# An antibody Fv against [ribosomal protein bS18]-alanine N-acetyltransferase

The target was [ribosomal protein bS18]-alanine N-acetyltransferase from Pseudomonadota.

Target sequence: MSIEVRSALPGDLAALVAIENAAFSGDKLSERSLRRLSSAETAIVGVAEERGKVLGYALALTRRTSGVARLYSIAVAPEETGKGVAALLLHYVENAACGRGFHTMRLEVRSDNKPAIRLYEKMGYRSFAQYENYYHDGMNALRYQKSLCAR

Starting Fv, numbered sequentially along each chain: VH: QVQLVQSGAEVKKPGSSVKVSCKASGYTFTNYYISWVRQAPGQGLEYLGIIYPKTGKTNYNEKFKGRVTITADKSTSTAYMELSSLRSEDTAVYYCARAYVPDGPRSYSLHVWGQGTMVTVSS VL: DVVMTQSPLSLPVTLGQPASISCRSSQSVDPFDLNTSLYWFQQRPGQSPRRLIYKILFQDSGVPDRFSGSGSGTDFTLKISRVEAEDVGVYYCMQSTPRLYTFGQGTKLEIK

Co-folded model of the target and the binder:
């Protein structure tokens, strides 16, 4: 009952920036970019909160020409890890994508990133393909997907 | 604070080799790519190659494959670029730059740059 | 091979006026394609390149709001809504692929 997941609101912007800064080094979304994405029709931004405090967010990207949504980011405040926040956020963007008519959520993960692979498989994602030499260092990417709106 | 500090300018003769160093500080060296880009006088930027220091794996621009070698020393947090069989056309400023190793679809880029190393090839 | 073509190569602008720099790629950039992306860099006189825009439209932290990126497919644009004296320099687009970074020729922006 304590954690609620909802669409991002304009008032969340400062919290999203703070989480982005804490969760990522170097390649962070700027405040301007987060503001743009929060209102864009090509993006789904979910926020997890507890007692008015934003604990994390998730971002999925979409486009009209595809039935596939793309998970771009899940970020949880470091002090809030271990509370199942990432799972709640992932379910939120999956459900929102389904409601918008997207039938599949996809992501890529480095083949050597075993912890991330375990997490996505636990969350119901399945590997369906591999990109050879996907990253600049020649590492392969495993392609994961999950059917949305499944019966 | 993330920094990339490169070795000093060099003057080389045609046919020789040059090895430029790039010492990283302010971050975990093995968690990011190091790439190399050059710029001839009055010209644009040209990519040479990249290394992942954690694994030693490299990828080279085909134009330079066979002449360029990129290495990394984890114990000193230093990347190196060696260009052999130098020609006058290799006269340029050589830059190293850090790129994020992506975990998923987030971009990787040339965010932090070294100060550049002028290499002059003349007889 | 990917070829990146910038236009114009030289761009004199009156202080306070807008500027627009075009970049065309021989290979399409798809925002959903994890293999390919489009970036913009600024190089001020005597300095190393500085990243302004990544993934076509995302602005780096500390980059002034007057800079924006747009485009899709093969055609991309960097806009400066009001040029300031500090904007003098050369602007490069770059396409990233799994094995290659390819830069455009550069556009030299000058205050006239």
């Amino acid at each position: 009952m304590s954690i609620e997941v909802r669409s991002a609101l304009p008032g969340d912007l400062a919290a999203l920036v703070a989480i982005e800064n804490a969760a990522f080094s170097g390649d962070k979304l700027s405040e301007r970019s987060l503001r743009r994405l929060s209102s864009a029709e090509t993006a789904i931004v979910g926020v997890a909160e507890e007692r008015g405090k934003v604990l994390g967010y998730a971002l999925a990207l979409t486009r009209r020409t595809s039935g596939v949504a793309r998970l771009y980011s899940i970020a949880v405040a470091p002090e809030e890890t271990g509370k199942g926040v990432a799972a709640l956020l992932l379910h939120y963007v999956e459900n929102a994508a389904c409601g918008r008519g997207f039938h599949t959520m996809r992501l890529e993960v480095r083949s050597d990133n075993k912890p991330a692979i375990r997490l996505y498989e636990k969350m119901g994602y399945r590997s369906f393909a591999q990109y050879e030499n996907y990253y600049h260092d020649g590492m392969n990417a495993l392609r994961y997907q999950k059917s949305l709106c499944a019966r | 604070q993330v920094q990339l500090v490169q070795s000093g300018a060099e003057v080389k003769k045609p046919g020789s080799s040059v090895k430029v160093s790039c010492k990283a500080s302010g971050y975990t060296f093995t968690n990011y790519y190091i790439s190399w880009v050059r710029q001839a006088p009055g010209q644009g930027l040209e990519y040479l190659g990249i290394i992942y220091p954690k694994t030693g794996k490299t990828n080279y621009n085909e134009k330079f494959k066979g002449r360029v070698t990129i290495t990394a020393d984890k114990s000193t947090s230093t990347a190196y670029m060696e260009l052999s069989s130098l020609r006058s056309e290799d006269t340029a400023v050589y830059y190293c730059a850090r790129a994020y190793v992506p975990d998923g679809p987030r971009s990787y880029s040339l965010h932090v740059w070294g100060q550049g190393t002028m290499v002059t090839v003349s007889s | 091979d990917v070829v990146m073509t910038q236009s114009p190569l030289s761009l004199p602008v009156t202080l306070g006026q807008p500027a627009s720099i075009s970049c065309r790629s021989s290979q399409s950039v798809d925002p959903f394609d994890l293999n390919t992306s489009l970036y913009w860099f600024q190089q001020r006189p005597g300095q190393s390149p500085r990243r302004l825009i990544y993934k076509i439209l995302f602005q780096d932290s500390g980059v002034p709001d007057r800079f924006s990126g747009s485009g899709s497919g093969t055609d991309f644009t960097l806009k400066i809504s009001r040029v300031e004296a500090e904007d003098v320099g050369v602007y490069y687009c770059m396409q990233s692929t799994p094995r290659l970074y390819t830069f455009g020729q550069g556009t030299k922006l000058e205050i006239k």

All structures and outcomes here were computed predictions, untested by experiment.

## Light-chain CDR-L2 and the target's Ser33 helix

The first variant changed light-chain Phe58, which rested against target Ser33 and Leu37, to Leu. Predicted binding stayed about the same, and the starting design was kept. Leucine reached both residues too, suggesting that a smaller hydrophobic side chain could serve here.

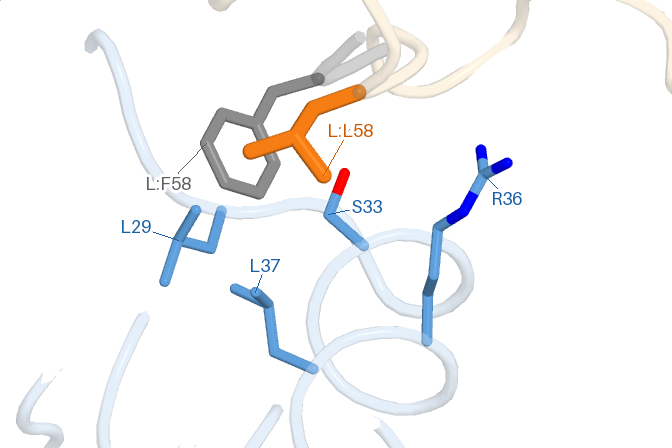
Light-chain Phe58 to Leu near target Ser33 and Leu37, with the old side chain gray, the new one orange and target residues blue. In every panel, a dashed line is a polar contact in that particular model; the discussion ignores those that don't recur across predictions.

## Around target His136 and Asp27

Heavy-chain Tyr108, in CDR-H3, lay against target His136 and was mutated to Asn. With this mutation, the complex was predicted to form more readily, and the variant became the best design so far. Asparagine hydrogen-bonded to target His136, and the heavy-chain Gly104 backbone gained a hydrogen bond to target Tyr135. A compact polar group probably fitted better than a bulky ring.

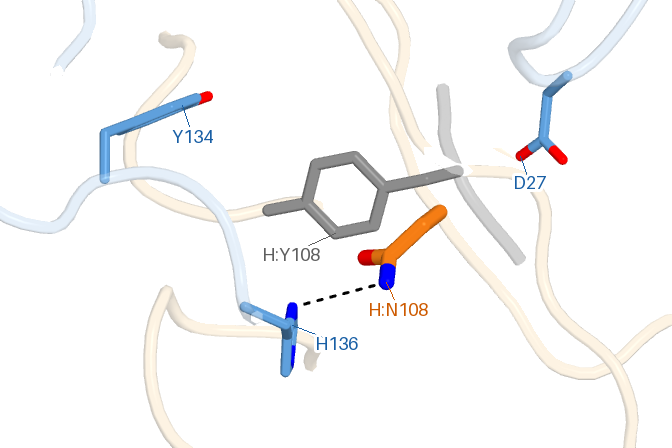
Heavy-chain Tyr108 to Asn, with target Asp27, Tyr134 and His136.

The next variant combined heavy-chain Tyr33 to Lys in CDR-H1 with heavy-chain Tyr52 to Ser in CDR-H2. Both rings had touched target Asp137, and the first also hydrogen-bonded to it and contacted target His136. Once these mutations were introduced, the modelled interaction weakened greatly, and they were dropped. No reliable pose emerged, so contacts could not explain the result, though losing two aromatic surfaces was a plausible cause.

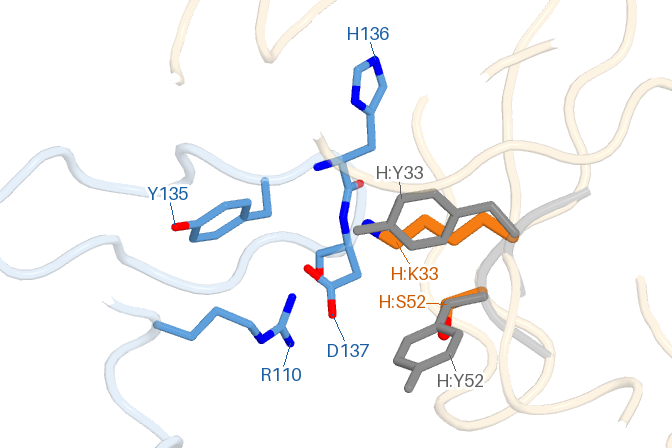
Heavy-chain Tyr33 to Lys and Tyr52 to Ser, laid onto the earlier pose near target His136 and Asp137.

Light-chain Tyr54 to Ile replaced a framework residue that touched target Asp27 and hydrogen-bonded to the backbone of target Lys28 and Leu29. The computed effect on binding was favorable, and the mutation was carried forward. Isoleucine kept only the contact with target Asp27, while light-chain Phe32 regained packing against target Arg70. The smaller side chain may have let the Fv settle better, outweighing the lost bonds.

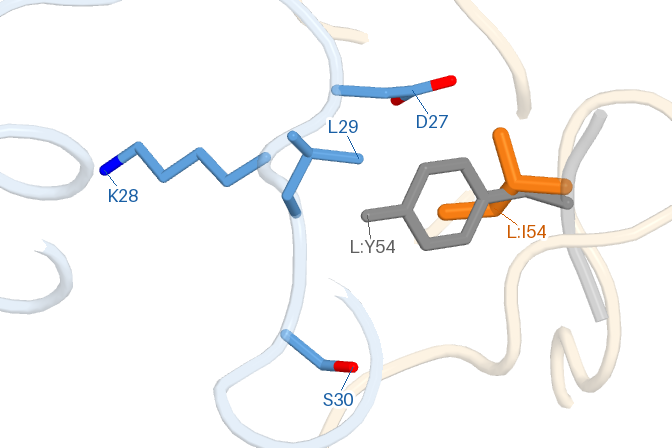
Light-chain Tyr54 to Ile beside target Asp27, Lys28 and Leu29.

## Heavy-chain CDR-H3 and light-chain CDR-L1

Heavy-chain Pro105 to Leu was paired with light-chain Leu34 to Gly. The proline had touched target Tyr72, and the leucine target Glu108, Tyr131 and Tyr134. Upon these mutations, the modelled complex formed about as readily, and neither was kept. The new leucine added target Arg70, while glycine retained only a backbone hydrogen bond to target Tyr134. Gains and losses may have cancelled.

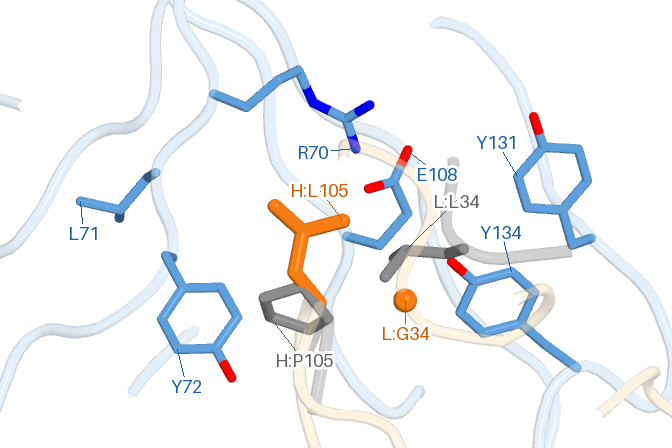
Heavy-chain Pro105 to Leu and light-chain Leu34 to Gly, with target Arg70, Tyr72 and Tyr134.

Heavy-chain Asn108 to Tyr put the original ring in place of the amide bonded to target His136. Relative to the best design so far, this seemed to disfavor complex formation in the prediction, so asparagine stayed. The ring now lay against target Asp27, Lys28 and Leu29, and heavy-chain Pro102 lost its backbone hydrogen bond to target Arg110. The bulk probably displaced the loop.

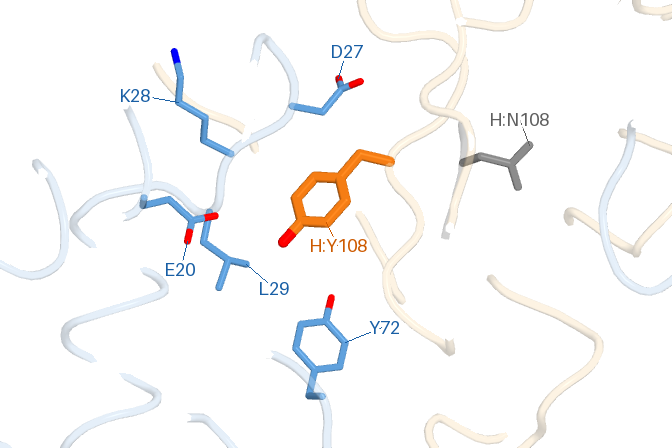
Heavy-chain Asn108 to Tyr near target Asp27, Lys28 and Leu29, with the old binder laid onto the new pose.

Heavy-chain Val101 to Gln came with light-chain Phe32 to Leu. The valine had only grazed target Ser25, Gly26 and Arg110, while the phenylalanine rested on target Leu61, Arg63 and Arg70. Predicted binding went down sharply, and both mutations were discarded. Glutamine reached target Tyr135 and His136, and leucine preserved the ring's contacts, but heavy-chain Tyr100 and Pro102 lost interactions. CDR-H3 may have been disturbed, although neither mutation was tested alone.

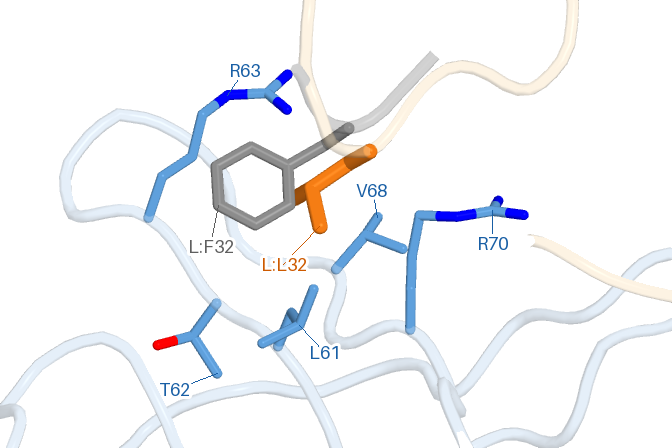
Light-chain Phe32 to Leu among target Leu61, Arg63 and Arg70.

Another variant joined heavy-chain Pro102 to Gly with light-chain Leu34 to Gly. The proline had contacted target Arg110 and Tyr135, and the leucine target Glu108, Tyr131 and Tyr134. With both mutations, the complex was expected to form less readily, and the pair was set aside. Heavy-chain Gly102 hardly reached the target, and light-chain Gly34 kept only its backbone bond. Lost packing and added flexibility were likely costs.

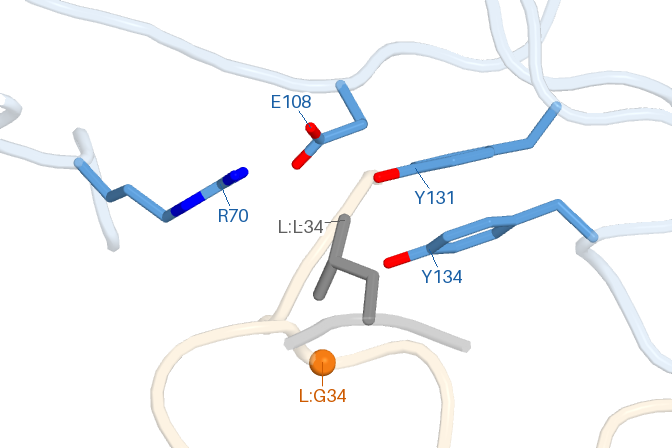
Light-chain Leu34 to Gly near target Glu108, Tyr131 and Tyr134.

Light-chain Pro31 to Leu was then combined with light-chain Leu34 to Gly. The proline had no steady target contact, whereas the leucine lay against target Glu108, Tyr131 and Tyr134. Once both were introduced, the predicted interaction strengthened greatly, making this the best design so far.

Light-chain Leu31 now rested on target Tyr134, and light-chain Gly34 merely brushed target Arg63. Light-chain Phe32 moved onto the patch the old leucine had covered, and light-chain Asp33 formed salt bridges with target Arg70, Arg106 and Arg143. The loop apparently rearranged to match ring with rings and acid with bases. The glycine had brought no gain in other pairings, which suggested a role for the new leucine without showing that it sufficed.

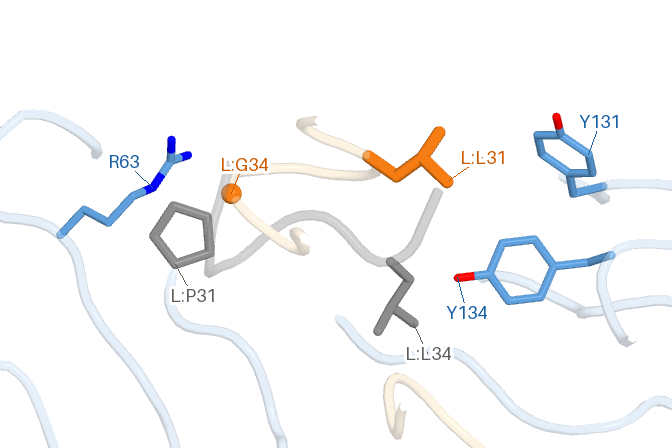
Light-chain Pro31 to Leu and Leu34 to Gly near target Arg63, Tyr131 and Tyr134, with the old binder laid onto the new pose.

Heavy-chain Gly104, whose backbone hydrogen-bonded to target Tyr135, was mutated to Ile. The computed effect on binding was strongly unfavorable, and glycine was retained. Isoleucine touched target Tyr72, but the hydrogen bond disappeared, as did heavy-chain Tyr100's contacts with target Gly26 and Lys28. Glycine permits backbone shapes that branched residues resist, and this loop may have needed one.

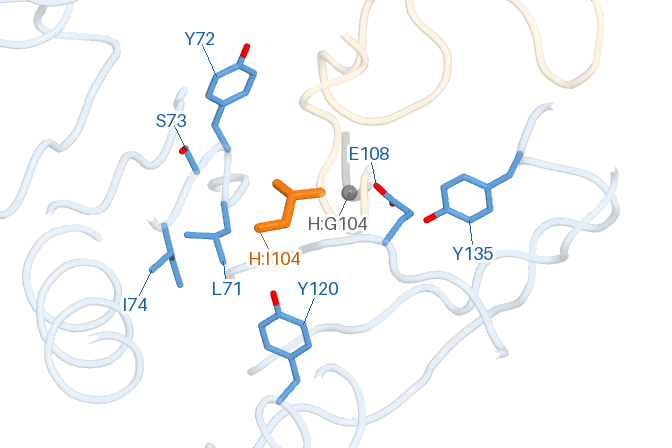
Heavy-chain Gly104 to Ile, with target Tyr72, Glu108 and Tyr135.

## The CDR2 loops and their neighbors

Light-chain Ser61 to Gln lengthened a CDR-L2 residue that only skimmed target Ser30. Upon this mutation, the modelled complex formed far less readily, so serine stayed. Glutamine hydrogen-bonded to target Asn21 and touched target Lys28 and Ser30, but heavy-chain Ser107 lost its backbone pairing with target Asp27. New peripheral contacts apparently came at the expense of central ones.

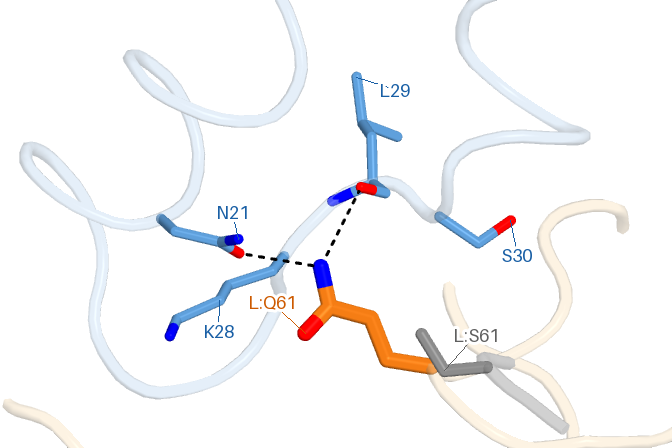
Light-chain Ser61 to Gln beside target Asn21, Lys28 and Ser30.

Heavy-chain Lys57 to Val, in CDR-H2, accompanied light-chain Phe32 to Met. The lysine had touched target Asp137, and the ring target Glu108, Tyr131, Tyr134 and Arg143. Relative to the best design so far, the pair was predicted to disfavor complex formation strongly and was dropped. Valine still touched target Asp137, but methionine lay back toward target Leu61 and Arg63, and light-chain Asp33 lost salt bridges to target Arg70 and Arg106. CDR-L1 seemed to have reverted, though neither mutation's share could be isolated.

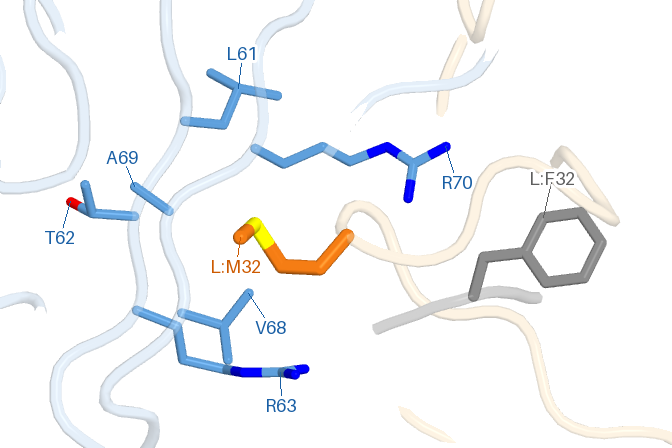
Light-chain Phe32 to Met near target Leu61, Arg63 and Arg70, with the old binder laid onto the new pose.

Light-chain Phe58, now against target Leu29, Ser33 and Leu37, was mutated to Thr. Predicted binding fell steeply, and phenylalanine was kept. Threonine touched target Ser30 and hydrogen-bonded to target Ser33 but reached neither leucine. Since leucine had been tolerated here in the starting design, hydrophobic reach probably mattered more than aromaticity.

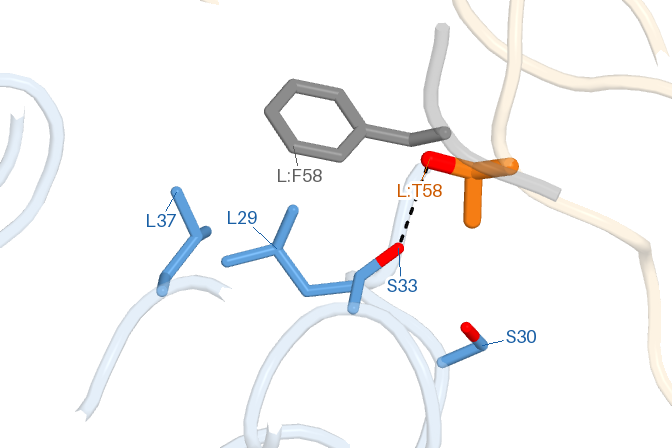
Light-chain Phe58 to Thr, with target Leu29, Ser33 and Leu37.

## Along CDR-H3 and the adjoining light-chain loops

Heavy-chain Asn108 to Tyr was tried again, now with the asparagine hydrogen-bonded to both target Asp27 and His136. With this mutation, the complex was expected to form far less readily, and asparagine remained. Tyrosine merely rested against target Asp27 and made neither bond, again suggesting that the site preferred a small polar residue.

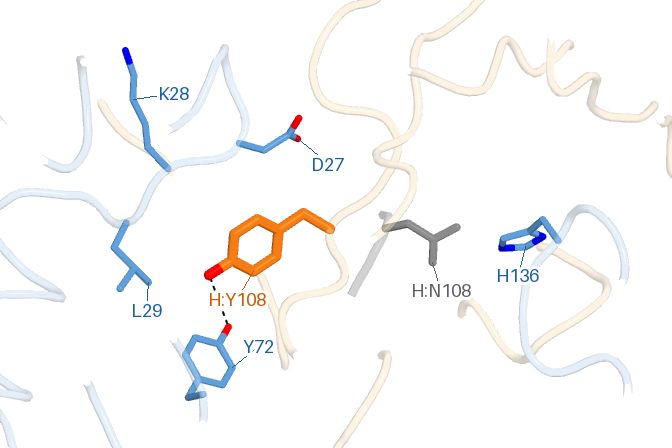
Heavy-chain Asn108 to Tyr, with target Asp27, Lys28 and His136.

Heavy-chain Pro105 to Leu was next paired with light-chain Phe32 to Leu. The proline had touched target Tyr72, and the ring the patch around target Tyr131 and Tyr134. Once both were introduced, the modelled interaction weakened greatly, and neither was kept. Heavy-chain Leu105 added target Arg70, light-chain Leu32 shifted toward target Leu61 and Arg63, and heavy-chain Asn108 and Ser109 lost hydrogen bonds to target Asp27. Either loop could have contributed.

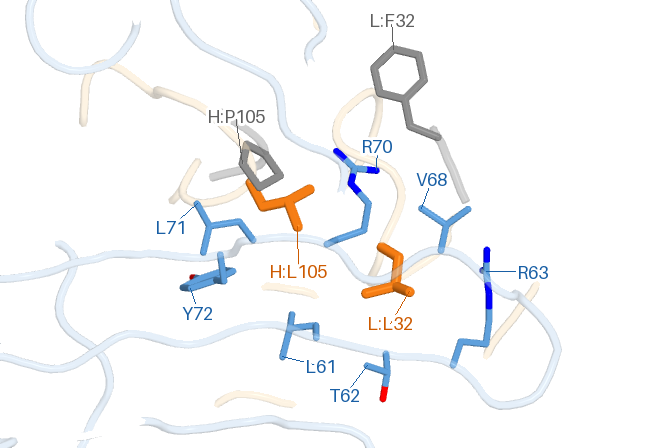
Heavy-chain Pro105 to Leu and light-chain Phe32 to Leu near target Arg63, Arg70 and Tyr72, with the old binder laid onto the new pose.

Heavy-chain Pro102 to Leu came with light-chain Gln59 to Tyr in CDR-L2. The proline had contacted target Arg110 and Tyr135, and the glutamine target Ser30 and Arg32. The computed effect on binding was strongly unfavorable, and the pair was discarded. Tyrosine added contacts with target Ser33 and Arg36, but leucine traded the proline's partners for target Phe24, and heavy-chain Ser107 lost its backbone pairing with target Asp27. Distortion of CDR-H3 was a plausible cause, though the mutations were not separated.

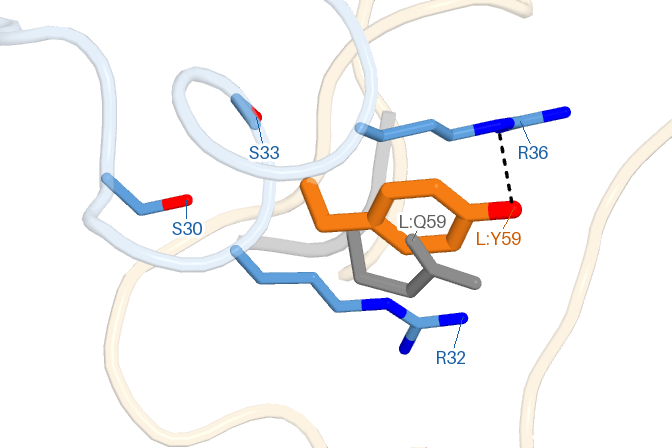
Light-chain Gln59 to Tyr beside target Ser30, Arg32, Ser33 and Arg36.

## The whole interface

The best design overall carried heavy-chain Tyr108 to Asn and light-chain Pro31 to Leu, Leu34 to Gly and Tyr54 to Ile. It was predicted to bind far better than the start, with a confidently modelled interface.

Final sequence: VH: QVQLVQSGAEVKKPGSSVKVSCKASGYTFTNYYISWVRQAPGQGLEYLGIIYPKTGKTNYNEKFKGRVTITADKSTSTAYMELSSLRSEDTAVYYCARAYVPDGPRSNSLHVWGQGTMVTVSS VL: DVVMTQSPLSLPVTLGQPASISCRSSQSVDLFDGNTSLYWFQQRPGQSPRRLIIKILFQDSGVPDRFSGSGSGTDFTLKISRVEAEDVGVYYCMQSTPRLYTFGQGTKLEIK

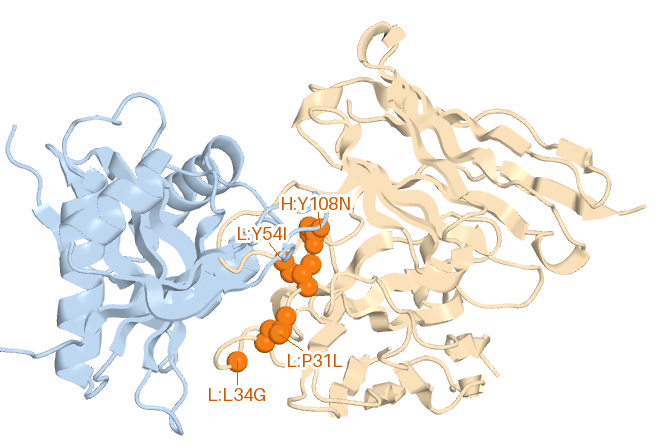
The final complex, with the target pale blue, the binder pale orange and side chains that differ from the start as orange spheres.

The predictions favored a CDR-H3 that kept its shape, with heavy-chain Pro102 and Gly104 at target Tyr135, a small polar residue at heavy-chain 108 for target His136, and heavy-chain Ser107 and Ser109 bonded to target Asp27. Heavy-chain Arg106, never varied, paired with target Glu20, and the rings of heavy-chain Tyr33 and Tyr52 covered target Asp137.

In the light chain, they favored Leu31 together with Gly34, an arrangement that placed aromatic Phe32 on the target's tyrosines and acidic Asp33 among its arginines. Light-chain 54 did better with isoleucine than tyrosine, and light-chain 58 suited a sizeable hydrophobic side chain. The predictions argued against bulk at heavy-chain 104 or 108 and glutamine at light-chain 61. Every variant replacing light-chain Phe32 or heavy-chain Pro102 also fared worse, though always with a second mutation. Added contacts did not pay when CDR-H3 lost its hold on the target's Asp27 loop.